The target was a DUF3263 domain-containing protein from Actinomycetes: MLTDDERALLAFERQWWRYAASKEDAIRVQFDMNATRYYQKLNTLLDKPDAMAEDPALVRRLQRVADSRSRARHQRGKRV

The starting binder was an antibody Fv: VH: QVQLQESGPGLVKPSETLSLTCTVSGFSVKDAAIHWVRQAPGKGLEWLGVITGRGLALYNTPFTSRLTISVDTSKNQFSLKLSSVTAADTAVYYCARPRVLYFAHWGQGTLVTVSS VL: EIVLTQSPDFQSVTPKEKVTITCRASQSVERVLHWYQQKPDQSPKLLIKHASKLESGIPSRFSGSGSGTDFTLTINSLEAEDAATYYCQQFLLFPPTFGQGTKLEIK

Here is the predicted structure of the unmutated complex.
Amino acid sequence: MLTDDERALLAFERQWWRYAASKEDAIRVQFDMNATRYYQKLNTLLDKPDAMAEDPALVRRLQRVADSRSRARHQRGKRV
Amino acid sequence: QVQLQESGPGLVKPSETLSLTCTVSGFSVKDAAIHWVRQAPGKGLEWLGVITGRGLALYNTPFTSRLTISVDTSKNQFSLKLSSVTAADTAVYYCARPRVLYFAHWGQGTLVTVSS
Amino acid sequence: EIVLTQSPDFQSVTPKEKVTITCRASQSVERVLHWYQQKPDQSPKLLIKHASKLESGIPSRFSGSGSGTDFTLTINSLEAEDAATYYCQQFLLFPPTFGQGTKLEIK
């Protein structure tokens, strides 16, 4: 079972783009936390089977975005 | 323990500026957000705006021309100024701290009456 | 913005009755719907967060249910101290909004 906080992270991820020009600003005003801490919690949540069971399409999309960012940072960090 | 306390003048004349403070303790102001909510006598709750400890302020649309919210992290204080007040601005004013999409902590409120 | 409409606006109730208050959202707020109790001359007090999670220290006679657009606050066996105004509130979408309130009075 996901906690209420974990469900709230998924709920926010579904909706923030509808009203916020800046995701980071929305995180600060709605969760009372900085983006670094928010993404640590989100990334931990995305690894839970219960998150996939709750919303498979959202979780797969968020995982793909996270994987893409990780690959991009890895490629830029490998200078030739 | 989290504490929030509003203070202000009690009485403000029409057309003047209402000024309030919210003094806080029990959490890190720099990473916090404080929301302002008001309640006219016998009426419901109305959200006014929010500010972060880093100074980002967002306002409810009807108030964008009259409302300024600010923060002084060295004094653990958040401030609200509402200009050009009328009797419609008579209300109890609250500051509130959010937690994960809900308001967990509220100040006790301070009544401001707009009257000649 | 999301409009929350509560029913009823007012209800006169007898102790030990089961009381039901509803909140309807103008669009889905998923489970990001919270309930507050406010007694005269006091600030709002959080009762239920995220539709159904009881806040610590709140009596178990309070419960919440619903998701999407339709939500219910239930008081199972009302006590005299439960006379108050109750508000629903959403924060899925900015700005946060409140229902108009439901006042419960004891007969």

The site was mostly helical. The heavy chain gathered around target Val29, Gln30, Phe31 and the loop residue Asp32, while the light chain reached across target Ala11, Arg14, Gln15 and Tyr19. Residues are numbered sequentially along each chain, not by an antibody scheme. Nothing here was measured; every structure and outcome is a prediction.

The predicted outcome for heavy-chain V50L, compared with the starting design, was a large loss. Val50 had rested against target Val29, and the leucine candidate could not be placed reliably on the target, perhaps for lack of room. The start remained the parent, meaning the best design so far.

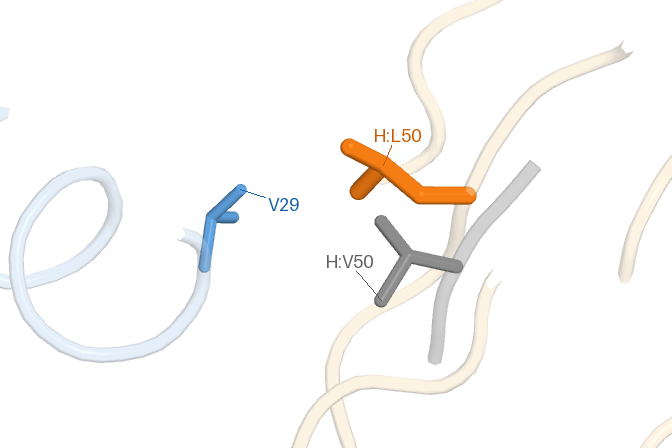
Heavy-chain V50L beside target Val29, with the old side chain gray, the new one orange and the target blue. These views use one predicted model apiece and draw its polar contacts as dashes; some don't hold up in repeat predictions, and the text doesn't count them.

Heavy-chain A33K/light-chain F94V was judged far worse than the parent in predicted binding. Ala33 had touched target Val29 and made a backbone hydrogen bond to Asp32, while Phe94 had lain against target Tyr19 and Val29. No dependable model of the complex emerged, and neither mutation could be blamed alone.

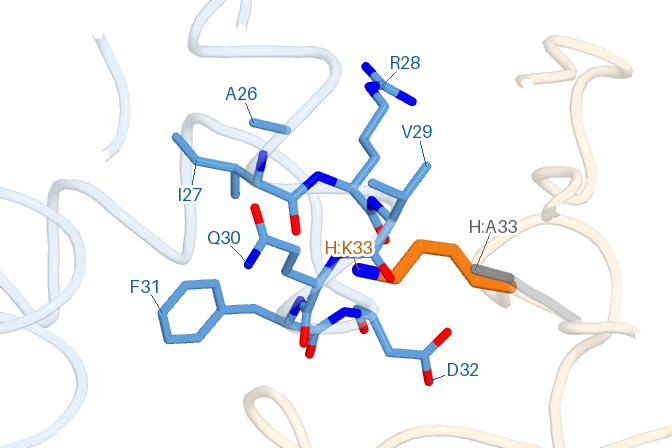
Heavy-chain A33K, overlaid on the parent's pose, with target Ala26 through Asp32.

With light-chain E30D, recognition was expected to stay about the same. The shorter acid kept the salt bridge to target Arg14 and the contact with Ala11. Target Gln15 lost both its hydrogen bond to this position and its contact with light-chain Leu92, apparently at little cost. Glu30 stayed.

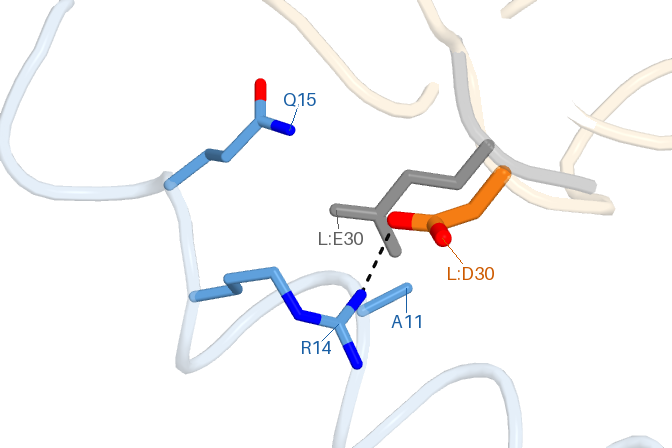
Light-chain E30D with target Ala11, Arg14 and Gln15.

For light-chain Q27E, the computed outcome was a gain. Gln27 had no lasting contact with the target, whereas the glutamate formed a salt bridge to target Arg18. Adding a complementary charge with almost no change in size probably explained the benefit. This candidate became the parent.

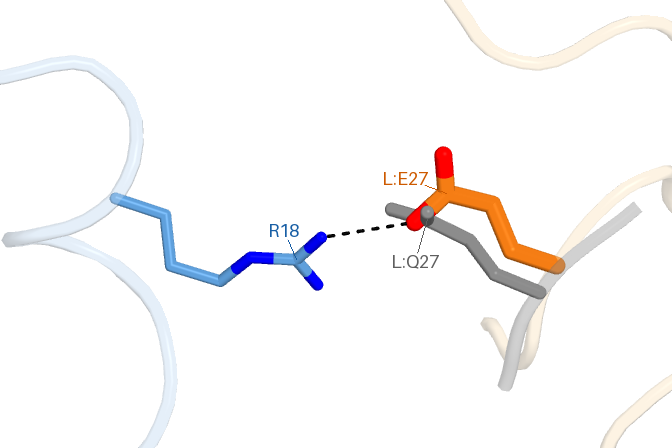
Light-chain Q27E with target Arg18.

Heavy-chain T52F was predicted to bind worse than that parent and was dropped. Thr52 had only grazed target Arg28 and Val29. The aromatic ring may have been too bulky there, but the candidate's placement was too uncertain to tell.

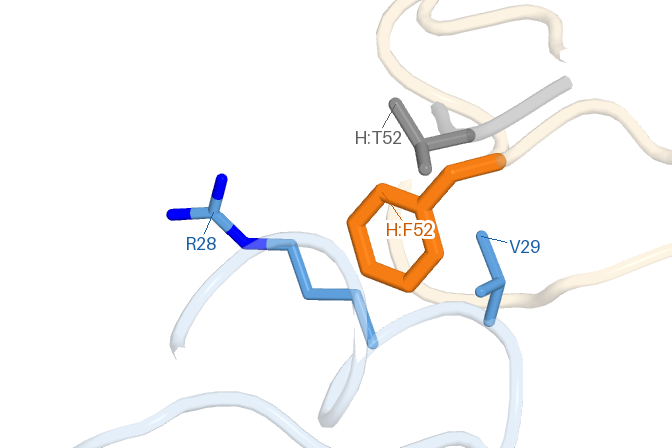
Heavy-chain T52F with target Arg28 and Val29.

With heavy-chain L101Q, recognition was expected to deteriorate. Leu101 had nestled against target Ala8, Gln30 and Phe31, with a backbone-to-backbone hydrogen bond to Gln30. Glutamine kept that bond and added another to Gln30, but lost Ala8. Elsewhere, heavy-chain Ala33 lost target Val29, and heavy-chain Arg99 lost its salt bridge to target Asp32. A polar amide seemed a poor match for this largely hydrophobic patch, and leucine stayed.

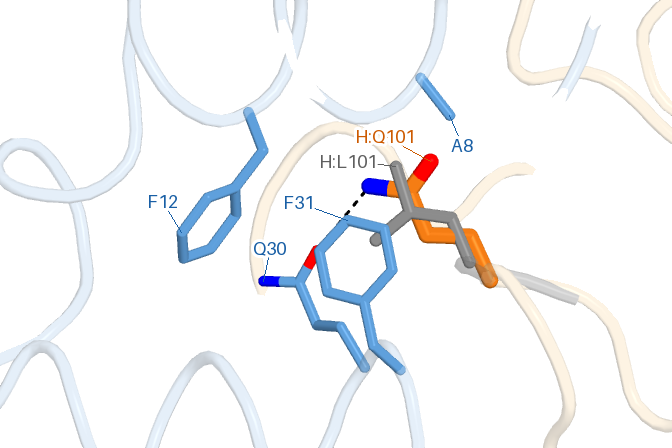
Heavy-chain L101Q with target Ala8, Phe12, Gln30 and Phe31.

The modelled outcome for heavy-chain R54K was a wash, leaving the parent unchanged. Like arginine, lysine leaned on target Arg28 and held a positive charge near it, so any repulsion presumably persisted.

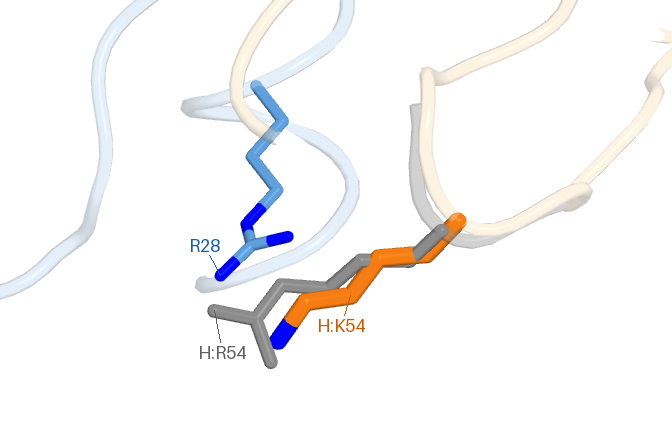
Heavy-chain R54K with target Arg28.

Set against the parent, light-chain F94I had better predicted binding and was carried forward. Phenylalanine had contacted target Tyr19 and Val29; isoleucine contacted Tyr19 and Gln30. The smaller, branched side chain may have fitted more comfortably while keeping the position hydrophobic.

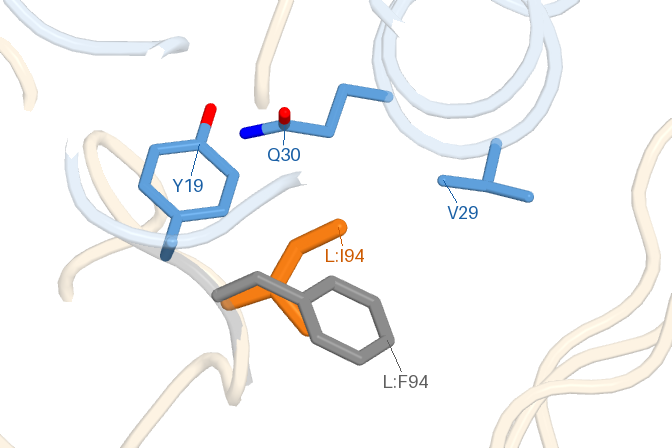
Light-chain F94I with target Tyr19, Val29 and Gln30.

With heavy-chain L101M/light-chain K53S, recognition was expected to improve. The flexible methionine kept all of leucine's contacts and also reached target Phe12. Ser53 hydrogen-bonded to target Asp4, which the lysine had only brushed in the parent. Either mutation could have helped, and both were kept.

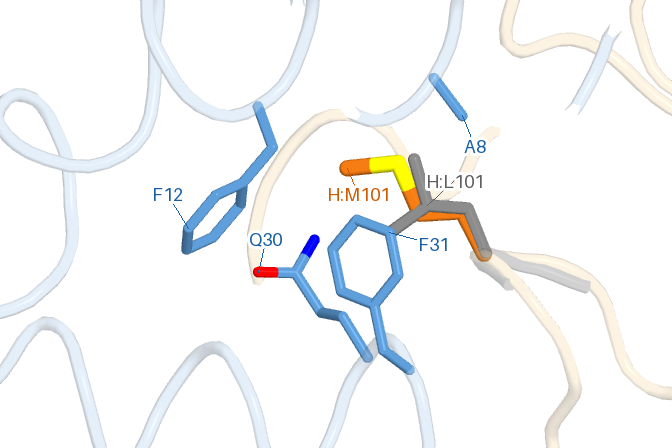
Heavy-chain L101M with target Ala8, Phe12, Gln30 and Phe31.

The predicted result of heavy-chain M101F/light-chain E30L was a large loss. Phe101 touched the same residues as methionine. Leu30 still met target Ala11 but gave up the Arg14 salt bridge and Gln15 hydrogen bond, and light-chain Leu92 lost its backbone hydrogen bond to target Gln30. The missing polar contacts offered a plausible cause, though a poor fit for the ring could not be excluded. The pair was discarded.

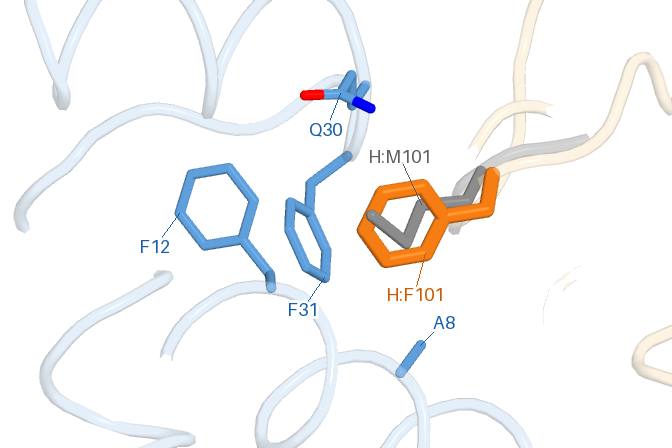
Heavy-chain M101F with target Ala8, Phe12, Gln30 and Phe31.

Heavy-chain L56N/R99K was computed to bind better than the parent and replaced it. Asn56 preserved leucine's contact with target Asp25 and added a hydrogen bond, as an amide can with a carboxylate. Position 99 only skimmed the target before and after. Light-chain Phe91 and Leu93 also gained contacts with target Val29 and Gln15, respectively. Neither mutation was tested alone.

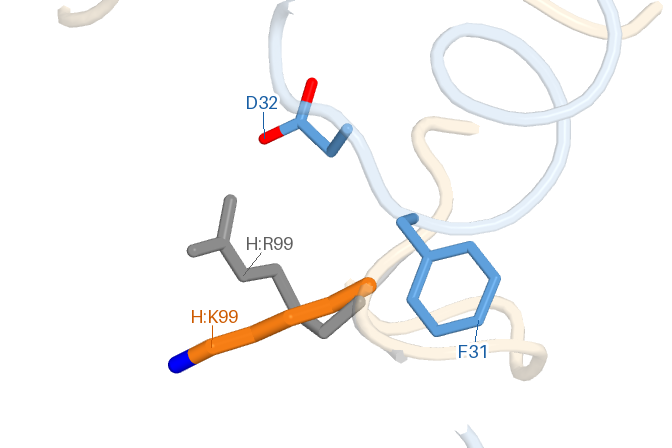
Heavy-chain R99K with target Phe31 and Asp32.

With heavy-chain V50A/light-chain L93D, recognition was predicted to remain much as it was. Ala50 still touched target Val29, while Asp93 kept target Tyr19 but lost Gln15. Other binder residues picked up contacts with target Gln15, Val29 and Asp32. These perhaps offset losing the bridge to target Arg18 and heavy-chain Asp31's hold on target Asn34. The parent was retained.

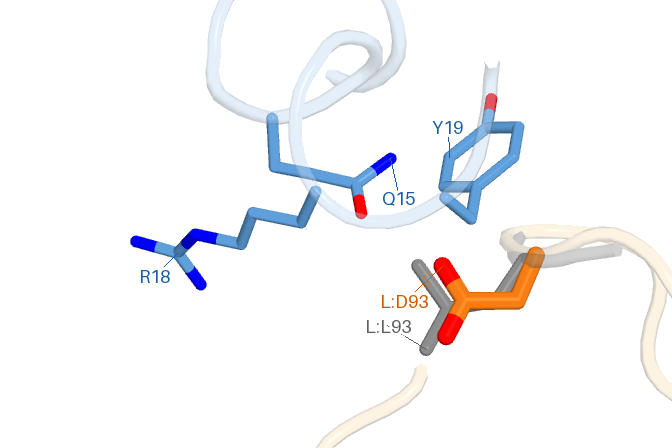
Light-chain L93D with target Gln15, Arg18 and Tyr19.

The computed outcome for heavy-chain M101G/light-chain I94H was a large loss. Glycine kept the backbone bond to target Gln30 but had no side chain to cover Ala8, Phe12 and Phe31. Ile94 had by then been contacting target Tyr19, Val29 and Gln30, whereas histidine hardly reached Tyr19. Stripping both hydrophobic contacts probably outweighed a new hydrogen bond from light-chain His50 to target Asp5. Neither mutation was kept.

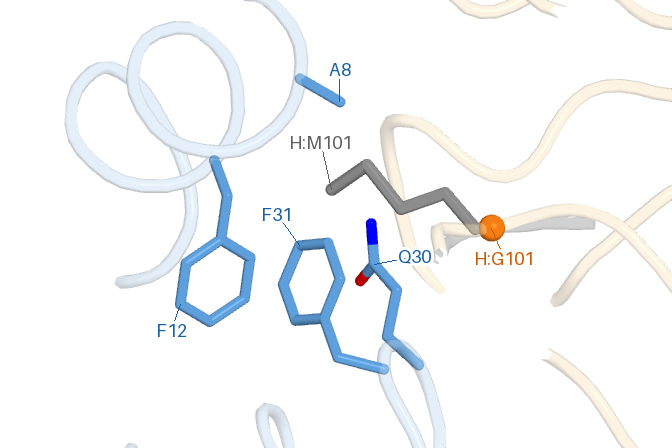
Heavy-chain M101G with target Ala8, Phe12, Gln30 and Phe31.

Light-chain R31G/L92Q was judged far worse in modelled binding and was set aside. Glycine removed a positive charge near target Arg7. Gln92 stayed against target Gln15 but swapped leucine's packing with Ala11 for a hydrogen bond to its backbone, and light-chain Glu30 lost its bond to Gln15. These mixed changes did not readily explain so large a drop.

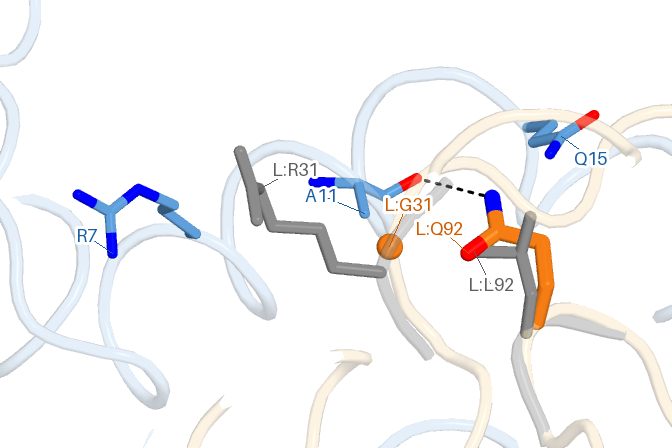
Light-chain R31G/L92Q with target Arg7, Ala11 and Gln15.

With heavy-chain V100M, recognition was expected to continue essentially unaltered. Both side chains lay against target Asp5 and Phe31, and the extra length found no new partner. Valine stayed.

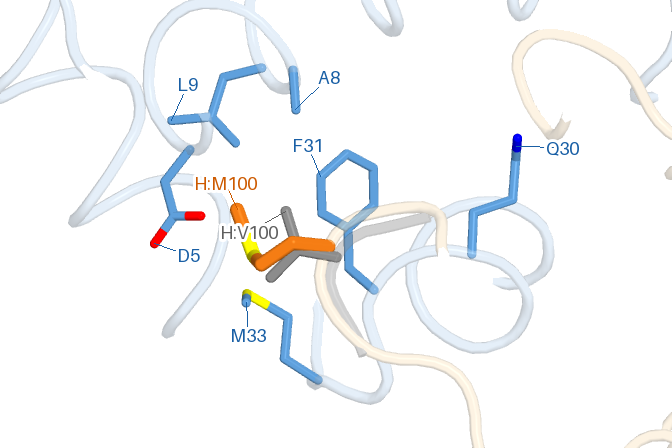
Heavy-chain V100M with target Asp5, Phe31 and their neighbours.

The best design overall carried heavy-chain L56N/R99K/L101M and light-chain Q27E/K53S/F94I. It was predicted to bind far better than the start, with a confidently modelled interface.

Its sequence was: VH: QVQLQESGPGLVKPSETLSLTCTVSGFSVKDAAIHWVRQAPGKGLEWLGVITGRGNALYNTPFTSRLTISVDTSKNQFSLKLSSVTAADTAVYYCARPKVMYFAHWGQGTLVTVSS VL: EIVLTQSPDFQSVTPKEKVTITCRASESVERVLHWYQQKPDQSPKLLIKHASSLESGIPSRFSGSGSGTDFTLTINSLEAEDAATYYCQQFLLIPPTFGQGTKLEIK

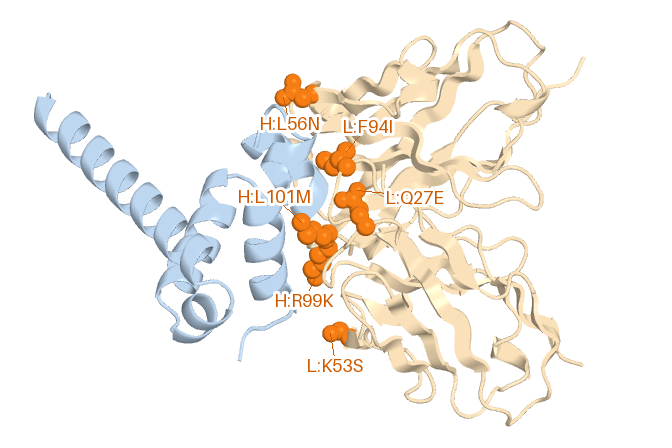
The final complex, with the target pale blue, the binder pale orange and side chains that differ from the start as orange spheres.

The predictions favored a hydrophobic centre around target Val29, Gln30 and Phe31. That meant a sizeable, flexible nonpolar residue such as methionine at heavy-chain 101, reaching target Ala8 and Phe12, and isoleucine at light-chain 94 against target Tyr19. Compact side chains suited heavy-chain 50 and 52, and possibly 33.

Around that centre they favored complementary polar partners: acids at light-chain 27 and 30 for target Arg18 and Arg14 and, on evidence from paired mutations only, hydrogen-bond donors at heavy-chain 56 and light-chain 53 for target Asp25 and Asp4. Heavy-chain His35 and Arg97 and light-chain Phe91 also held the target in the final model, but were never varied. The predictions argued against adding bulk beside target Val29, replacing hydrophobic contacts with polar groups or glycine and, less certainly, removing the acid facing target Arg14.